Student: A glutamate juts from a helix beside an alanine and a phenylalanine, a charge next to a greasy patch. That is the site on the manganese transport regulator from Coriobacteriia, and the binder is an antibody Fv.

Target: MKQPVHESAEDYLKAVLALEREHGYVRAVDVAGRLGVSKASVSKALSKLERQKLVHVVAHDVRLTAEGRAVAERVSERHAFFRALLRAAGVEAVVADEEACRLEHCLCEDSFRKLVTALDARG

Starting binder: VH: QVQLVQSGAEVKKPGASVKVSCKASGYLFLIAYINWVRQATGQGLEWMGWIFPAEGYTGYAQKFQGRVTMTRNTSISTAYMELSSLRSEDTAVYYCARNLLPYVPNYLDYWGQGTTVTVSS VL: QSVLTQPPSVSAAPGQKVTISCSGSSSLTSSSSISWYQQLPGTAPKLLIYDNNKRASGIPDRFSGSKSGTSATLGITGLQTGDEADYYCGTIDKSYTRPVVFGGGTKLTVL

Predicted complex (target, then binder):
């Protein structure tokens, strides 16, 4: 399975956040399982994210930095927003989850904010 | 119109717990954070924490970590704040307030009317 | 830890103008936008200004905001007795848990 370079980084950070919330610790093998990618791909991605100061790895535990957590939380928030919107429109839950995963990466911050505001005004 | 309507005043003894509700209307409950802020008589505003209703995720101020629990019932668009092990210093007005765009820009655009909690022996 | 500092009180006569300052560390005030809230006696706070200088819906243009360096300012012109209230600045710290940080509040007296 191929991932776009930009979306791949955000997907990794979201996966780390989700695993942290579920288990309290995050190992590379768990990230690989969650994303359906090889452990080699995860190792490469985590090294890049660590160079960007978005994660740090301590004795096999992957931890989000403050900046990395902020990115992961923003992406997770967008996922939940799109899922809720799709569900309210009558989209089946599994499809809503899948489509939200795609939609969460599609907008810049300014466009997303404007969209949320416009929908809030409509009820 | 956006509204946040809170439950009524509470009188509690030290050591008890209180649970304040905040019913939201006029917007899509799931897409905005609910913050809890308290204010003792004659004092300033003190942030307690937030909940993100879509996922139930919370963030608590360190001062309240271990004593506060924030929850929601999405089917009735209602958020809750429960504070345990009450002390006289917890006597305050408790507000819920909405933050529509959680990371940029961040401000509390709508506030509930407040719930007075009095803790006395 | 992060603190926003406001003067505890200000006063001015009806029709005059007043400013209320809000300052904090550069990490808090330089990188984050400032909001202002009005709390009339016995009521909940109400959003006046967001994004440093944008008025909330229904707020008259005699209320204004600005930010320079580590300091933000709320300006009120044409003071009315109904403006007598407590005023708070606030921001969201973009650190780990995104806490909301308020200033200590400024009591405005219209004499």

How should I read the comparisons?

Tutor: All structures and outcomes here are computed predictions, with no binding measurements behind them. H: and L: mark the binder's heavy and light chains, each numbered sequentially, and unprefixed residues are the target's. Each round modifies the current lead, the best design so far, and is compared with it.

Student: What happens with H:Leu28Gly/H:Arg98Glu?

Tutor: H:Leu28 in CDR-H1 has no consistent target contact, while H:Arg98 in CDR-H3 forms a salt bridge with Asp120. The pair is predicted to be deleterious, and no reliable pose emerges. Placing an acid opposite Asp120 probably turns attraction into repulsion, though glycine may also loosen CDR-H1.

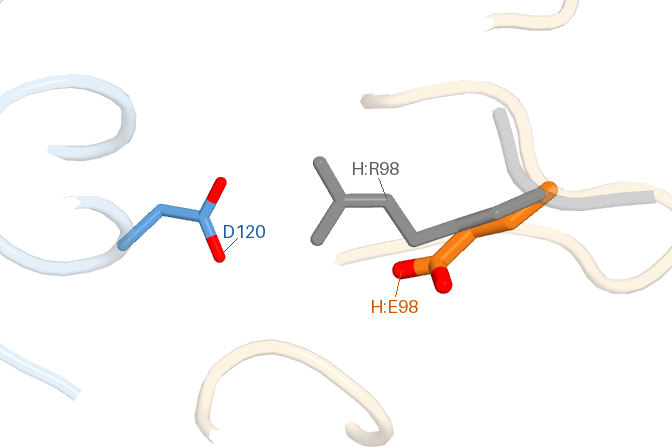
H:Arg98Glu overlaid on the earlier pose near Asp120, with the old side chain gray, the new one orange and target residues blue. Throughout, dashed lines are the polar contacts of just the one model drawn; only those that persist from model to model count as bonds in the text.

Student: And H:Tyr103Val/H:Val104Ile, in CDR-H3?

Tutor: H:Tyr103 lies against Ala70, Glu73 and Arg74 and hydrogen-bonds to Glu73; H:Val104 touches Arg113. The round is predicted to be neutral, so the starting design stays. H:Val103 meets Arg74 and Glu77, with a backbone hydrogen bond to Glu77. That may offset the losses, which include H:Ile104 leaving the target and H:Pro102 leaving Glu77.

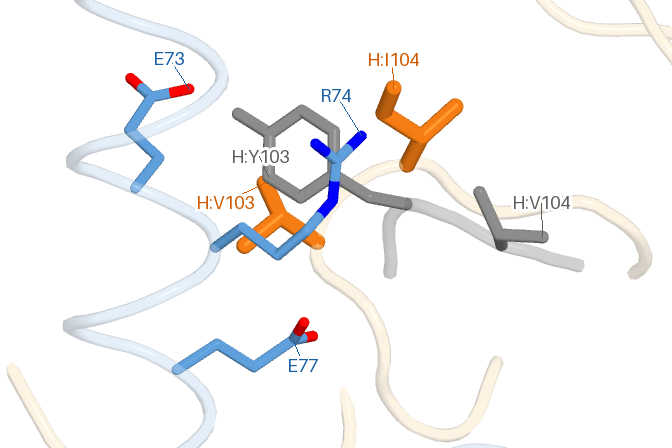
H:Tyr103Val/H:Val104Ile near Glu73, Arg74 and Glu77, with the old binder overlaid on the new pose.

Student: What about H:Leu100Ile/H:Pro102Met in the same loop?

Tutor: H:Leu100 rests on Val116 and Asp120, and H:Pro102 on Glu77. The variant comes out about level in the prediction and is not kept. Isoleucine retains only Asp120, while H:Met102 makes a backbone hydrogen bond to Glu77, perhaps an even trade.

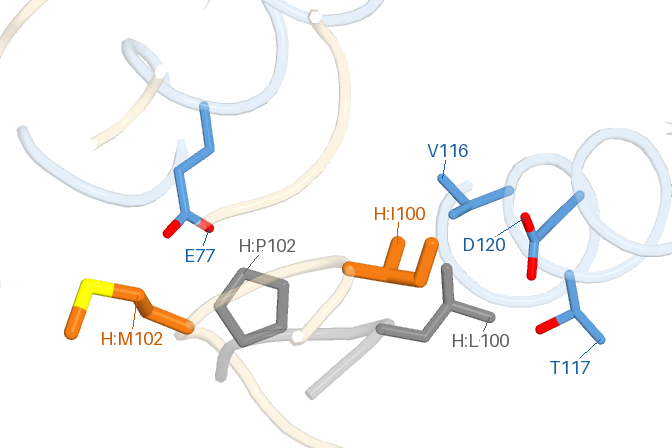
H:Leu100Ile/H:Pro102Met with Glu77, Val116 and Asp120.

Student: How does H:Phe52His/H:Leu101Glu fare?

Tutor: H:Phe52 in CDR-H2 covers Glu77, the glutamate you describe, and Ala80. H:Leu101 in CDR-H3 contacts Arg113 and Val116. The predicted effect is negative, and the binder's placement becomes uncertain. Both swaps put polar groups where nonpolar ones pack, so either could carry a cost for shedding water.

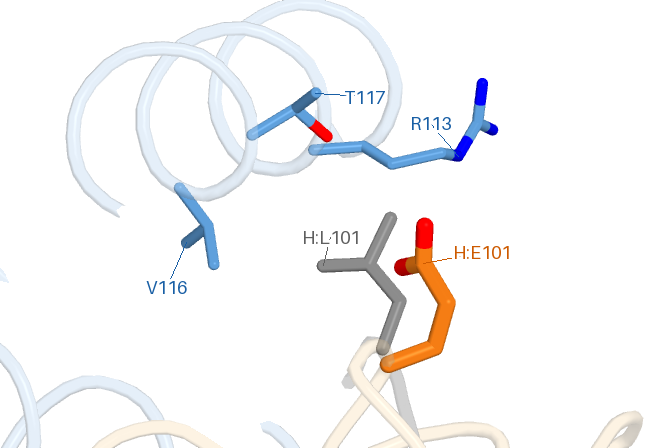
H:Leu101Glu on the earlier pose, beside Arg113, Val116 and Thr117.

Student: What of H:Phe52Arg/H:Glu55Tyr, both in CDR-H2?

Tutor: The phenylalanine sits on Glu77 and Ala80, and H:Glu55 only grazes Ala80. These swaps are expected to hurt, leaving no dependable model of the complex. Arginine might seem a natural partner for Glu77, but a flexible, charged chain may replace the ring's packing poorly.

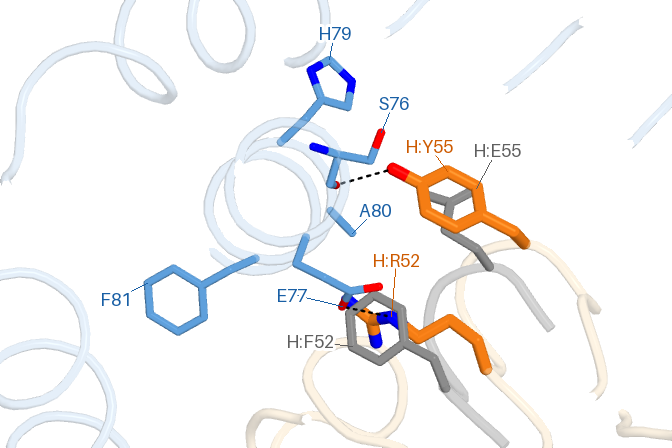
H:Phe52Arg/H:Glu55Tyr with Glu77, Ala80 and Phe81.

Student: And H:Leu30Gly/H:Pro102Lys?

Tutor: H:Leu30 in CDR-H1 touches Ala84, and H:Pro102 touches Glu77. This variant comes out ahead in the prediction and becomes the current lead. H:Lys102 forms a salt bridge with Glu73 and a backbone hydrogen bond to Glu77. H:Gly30 makes no lasting contact, but H:Leu28 takes over at Ala84; H:Leu101 loses Val116. A positive charge plausibly suits this acidic stretch, although the swaps' effects cannot be separated.

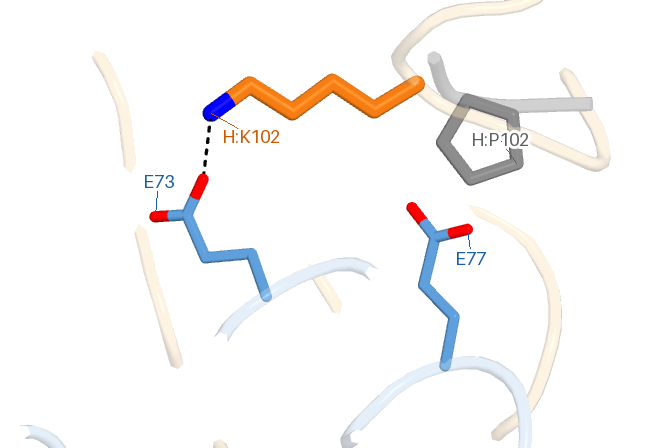
H:Pro102Lys with Glu73 and Glu77.

Student: What does H:Gly30Ala/H:Tyr33Glu do in CDR-H1?

Tutor: H:Gly30 has no regular partner, whereas H:Tyr33 leans on Glu77 and hydrogen-bonds to it. The pair is predicted to be strongly deleterious. No trustworthy pose results, but replacing a hydrogen-bond donor with a carboxylate beside Glu77 would be expected to cause repulsion.

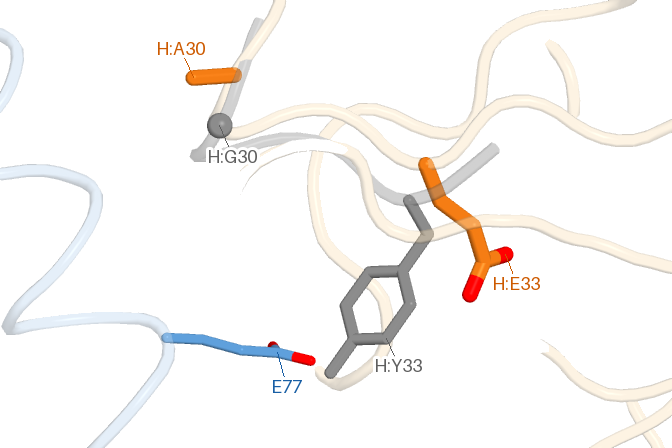
H:Gly30Ala/H:Tyr33Glu with Glu77.

Student: Suppose the swaps are H:Phe52Arg/H:Glu55Ala?

Tutor: H:Phe52 still covers Glu77 and Ala80, and H:Glu55 now brushes Ser76. The variant comes out far behind in the prediction and cannot be placed reliably. Arginine has now fared poorly with different companions at H:55, which casts suspicion on it without isolating it.

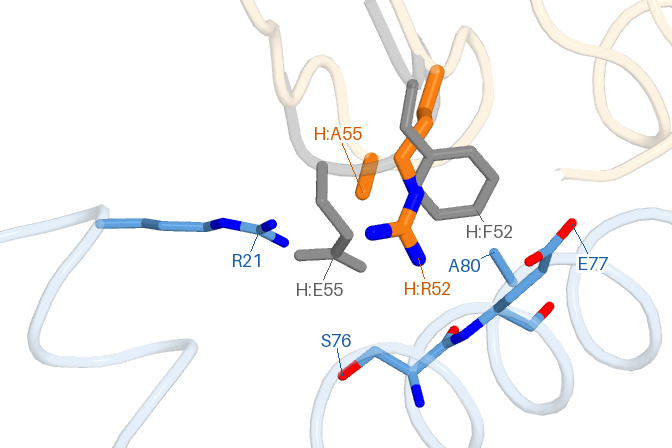
H:Phe52Arg/H:Glu55Ala among Arg21, Ser76, Glu77 and Ala80.

Student: How about H:Arg98His/L:Asp51Ser?

Tutor: Both original residues form salt bridges, H:Arg98 with Asp120 and L:Asp51, in CDR-L2, with Arg113. The round is expected to reduce affinity sharply, and the pose is unresolved. Histidine is shorter than arginine and mostly uncharged, and serine is neutral, so both bridges probably disappear.

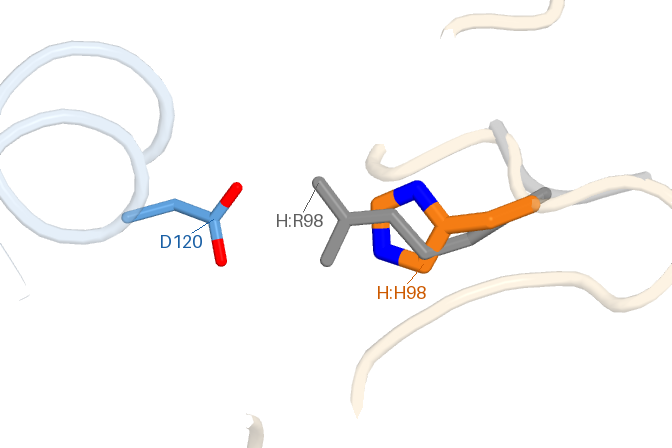
H:Arg98His on the earlier pose, beside Asp120.

Student: And H:Phe52Tyr/H:Ala54Val?

Tutor: H:Phe52 contacts Glu77 and Ala80, while its loop neighbour H:Ala54 just reaches Ala80. The predicted effect is negative, with no convincing arrangement of the complex. Both swaps add bulk near Ala80, so crowding is one possible cause.

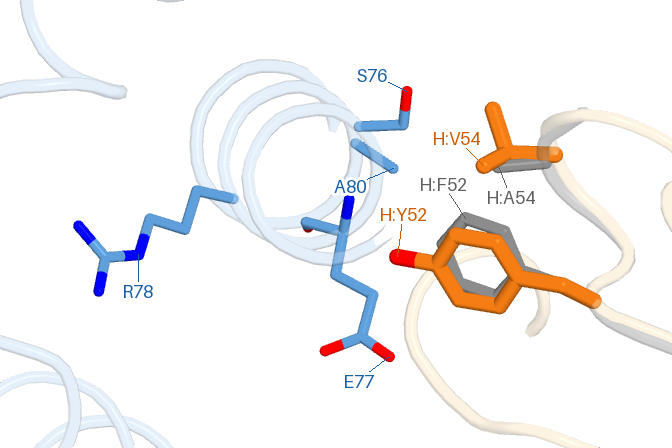
H:Phe52Tyr/H:Ala54Val on the earlier pose, near Ser76, Glu77 and Ala80.

Student: What comes of H:Gly30Ile/H:Tyr33Arg?

Tutor: The glycine has no stable contact, and the tyrosine packs and hydrogen-bonds at Glu77. This combination is expected to hurt badly, and its binding geometry is unclear. Variants with either charge at H:33 fall far behind, suggesting that tyrosine's shape and hydroxyl matter more than charge pairing, though H:30 changes in both.

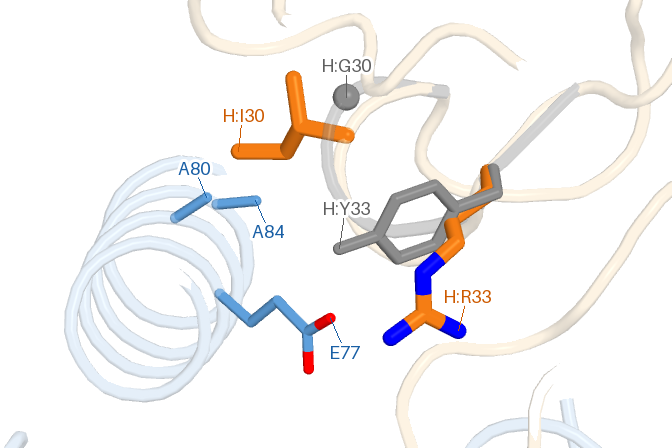
H:Gly30Ile/H:Tyr33Arg on the earlier pose, with Glu77, Ala80 and Ala84.

Student: Where does H:Tyr57Glu/H:Leu101Gln land?

Tutor: H:Tyr57 in CDR-H2 lies against Arg21, and H:Leu101 now against Phe112 and Arg113. The predicted effect is strongly negative, without a credible pose. Glutamate could in principle pair with Arg21, but it gives up the ring's broad face, and glutamine probably suits Phe112 less well than leucine does.

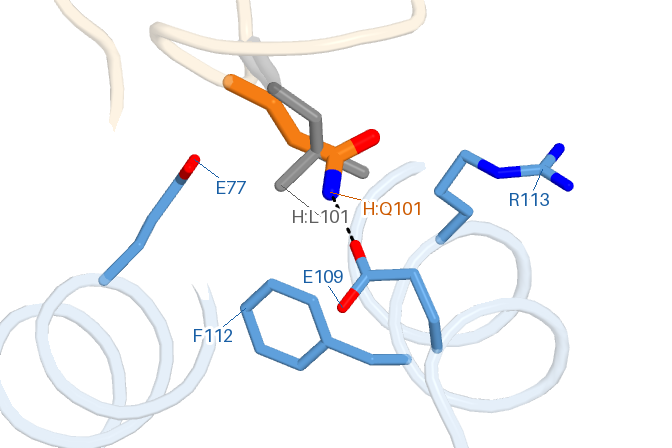
H:Leu101Gln with Glu77, Glu109, Phe112 and Arg113.

Student: What about H:Gly30Leu/H:Glu55Asp?

Tutor: H:Gly30 holds nothing on the target, and H:Glu55 skims Ser76. The pair is predicted to be beneficial and joins H:Lys102 in the current lead. H:Leu30, the starting residue, again meets Ala84, while H:Asp55 lightly contacts Arg21 and Ala80. In CDR-H3, H:Leu101 gains Phe81 and H:Pro105 gains Arg113. Fuller packing probably explains the gain, with credit undivided between the swaps.

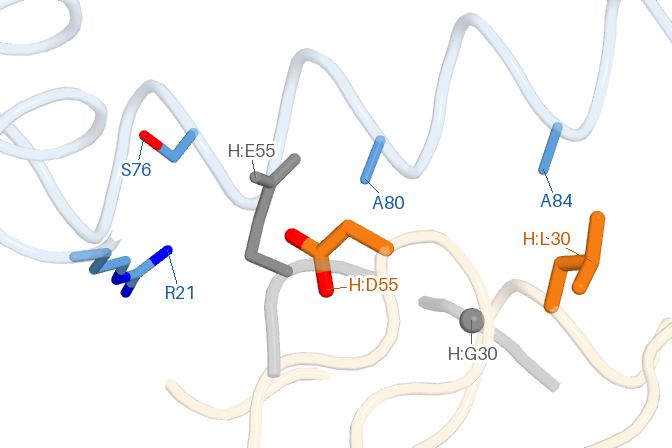
H:Gly30Leu/H:Glu55Asp with Arg21, Ser76, Ala80 and Ala84.

Student: And H:Arg98Asn/H:Tyr103His?

Tutor: H:Arg98 pairs with Asp120. H:Tyr103 contacts Glu73 and Arg74, hydrogen-bonds to Glu73 and has a backbone hydrogen bond to Glu77. The swaps are expected to reduce affinity greatly, and no pose is well supported. Since valine at H:103 is tolerated in an earlier pair, losing the Asp120 bridge is the likelier cause, though histidine may contribute.

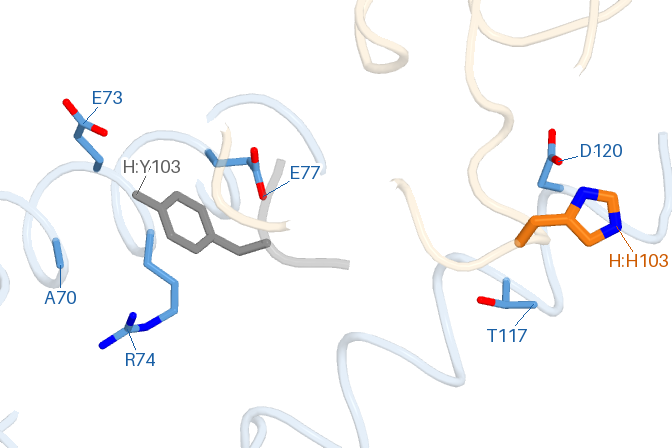
H:Tyr103His on the earlier pose, with Ala70, Glu73, Arg74 and Glu77.

Student: How does H:Phe52Tyr/H:Leu101Gly compare?

Tutor: H:Phe52 rests on Glu77 and Ala80, and H:Leu101 nestles among Glu77, Phe81, Phe112 and Val116. The variant comes out behind in the prediction. Tyrosine preserves the ring's contacts, but glycine merely grazes Glu77, and H:Val104 loses Val116. That points toward the vacated hydrophobic patch as the likely cost.

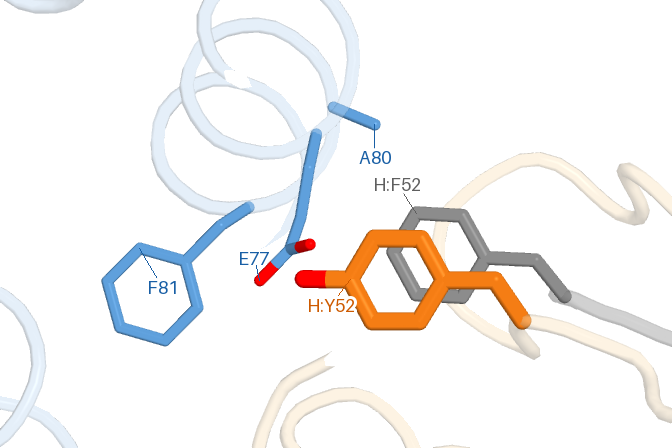
H:Phe52Tyr with Glu77, Ala80 and Phe81.

Student: What happens with H:Lys102Pro/L:Tyr96Pro?

Tutor: H:Lys102 has its Glu73 salt bridge and backbone hydrogen bond to Glu77. L:Tyr96 in CDR-L3 now only brushes Glu73. The round is expected to enhance affinity greatly and gives the new current lead. The pose shifts: H:Pro102 lies against Phe112 and Arg113, L:Pro96 meets Arg69, and H:Ile31 reaches Leu119. The light chain's L:Arg98 takes over the Glu73 bridge, while H:Tyr103 loses its packing with Arg74, and H:Val104 with Arg113 and Val116. The prolines may stiffen their loops in shapes that suit this arrangement. H:Pro102 touches Glu77 instead in the starting design, so its role seems to depend on context.

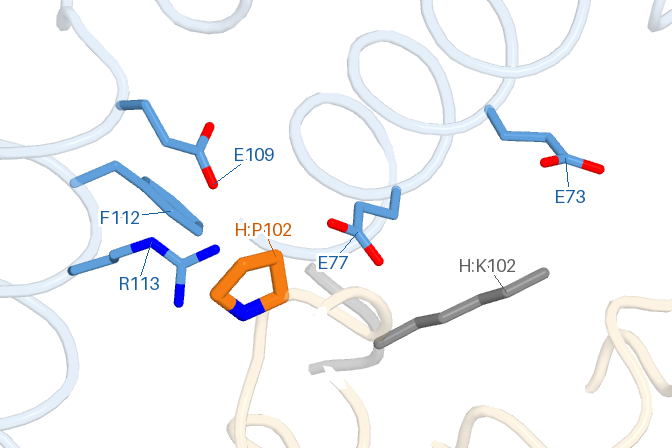
H:Lys102Pro with Glu73, Glu77, Phe112 and Arg113.

Student: And H:Leu101Val/L:Arg98Pro?

Tutor: H:Leu101 contacts Glu77, Phe81, Phe112 and Val116, and L:Arg98 in CDR-L3 packs and pairs with Glu73. Together the swaps are predicted to be strongly deleterious. Valine keeps only Glu77, and proline has no persistent contact. H:Ile31 also loses Leu119, H:Pro102 loses Arg113, and H:Tyr103 loses its backbone bond to Glu77. Valine is probably too short for the patch, and proline cannot replace the charge.

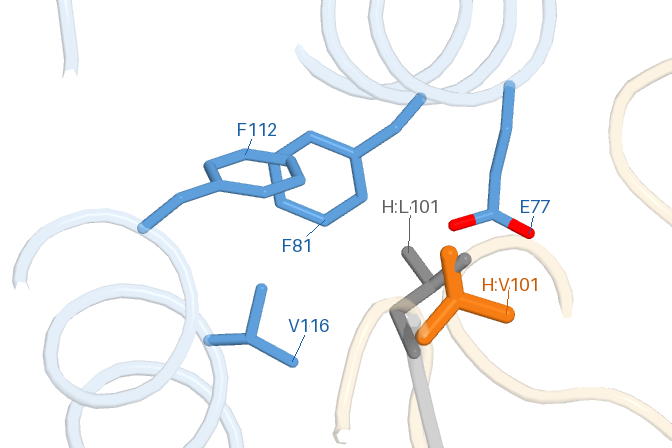
H:Leu101Val with Glu77, Phe81, Phe112 and Val116.

Student: Which design ranks highest overall?

Tutor: The one from the H:Lys102Pro/L:Tyr96Pro round, which comes out far ahead of the start in the prediction and has a confidently modelled interface. H:30 and H:102 are back to their starting residues, so the net change is H:Glu55Asp/L:Tyr96Pro.

Its sequence: VH: QVQLVQSGAEVKKPGASVKVSCKASGYLFLIAYINWVRQATGQGLEWMGWIFPADGYTGYAQKFQGRVTMTRNTSISTAYMELSSLRSEDTAVYYCARNLLPYVPNYLDYWGQGTTVTVSS VL: QSVLTQPPSVSAAPGQKVTISCSGSSSLTSSSSISWYQQLPGTAPKLLIYDNNKRASGIPDRFSGSKSGTSATLGITGLQTGDEADYYCGTIDKSPTRPVVFGGGTKLTVL

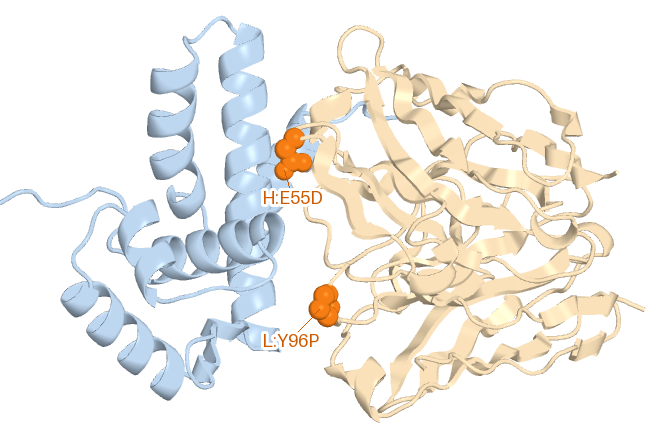
The whole final complex, with the target pale blue, the binder pale orange and side chains that differ from the start as orange spheres.

Student: So what does this target want from a binder?

Tutor: The predictions favor a hydrophobic centre flanked by positive charges. H:Leu101 reaches Phe81, Phe112 and Val116, supported by nonpolar side chains: H:Leu100 and H:Ile31 at Val116, and H:Leu30 at Ala84. Arginines at H:98 and L:98 pair with Asp120 and Glu73, respectively. Glu77, despite its charge, appears best served by the rings of H:Tyr33 and H:Phe52, with hydrogen bonds from H:Tyr33 and the H:Tyr103 backbone. At the edges, the favored design has H:Tyr57 on Arg21, the short H:Ala54 and H:Asp55 on Ala80, and L:Pro96 on Arg69.

The predictions disfavor removing either arginine, putting charges in place of the rings at H:33, H:52 or H:57, and making H:101 smaller or polar. Because every round pairs its swaps, each preference for a single position remains an inference.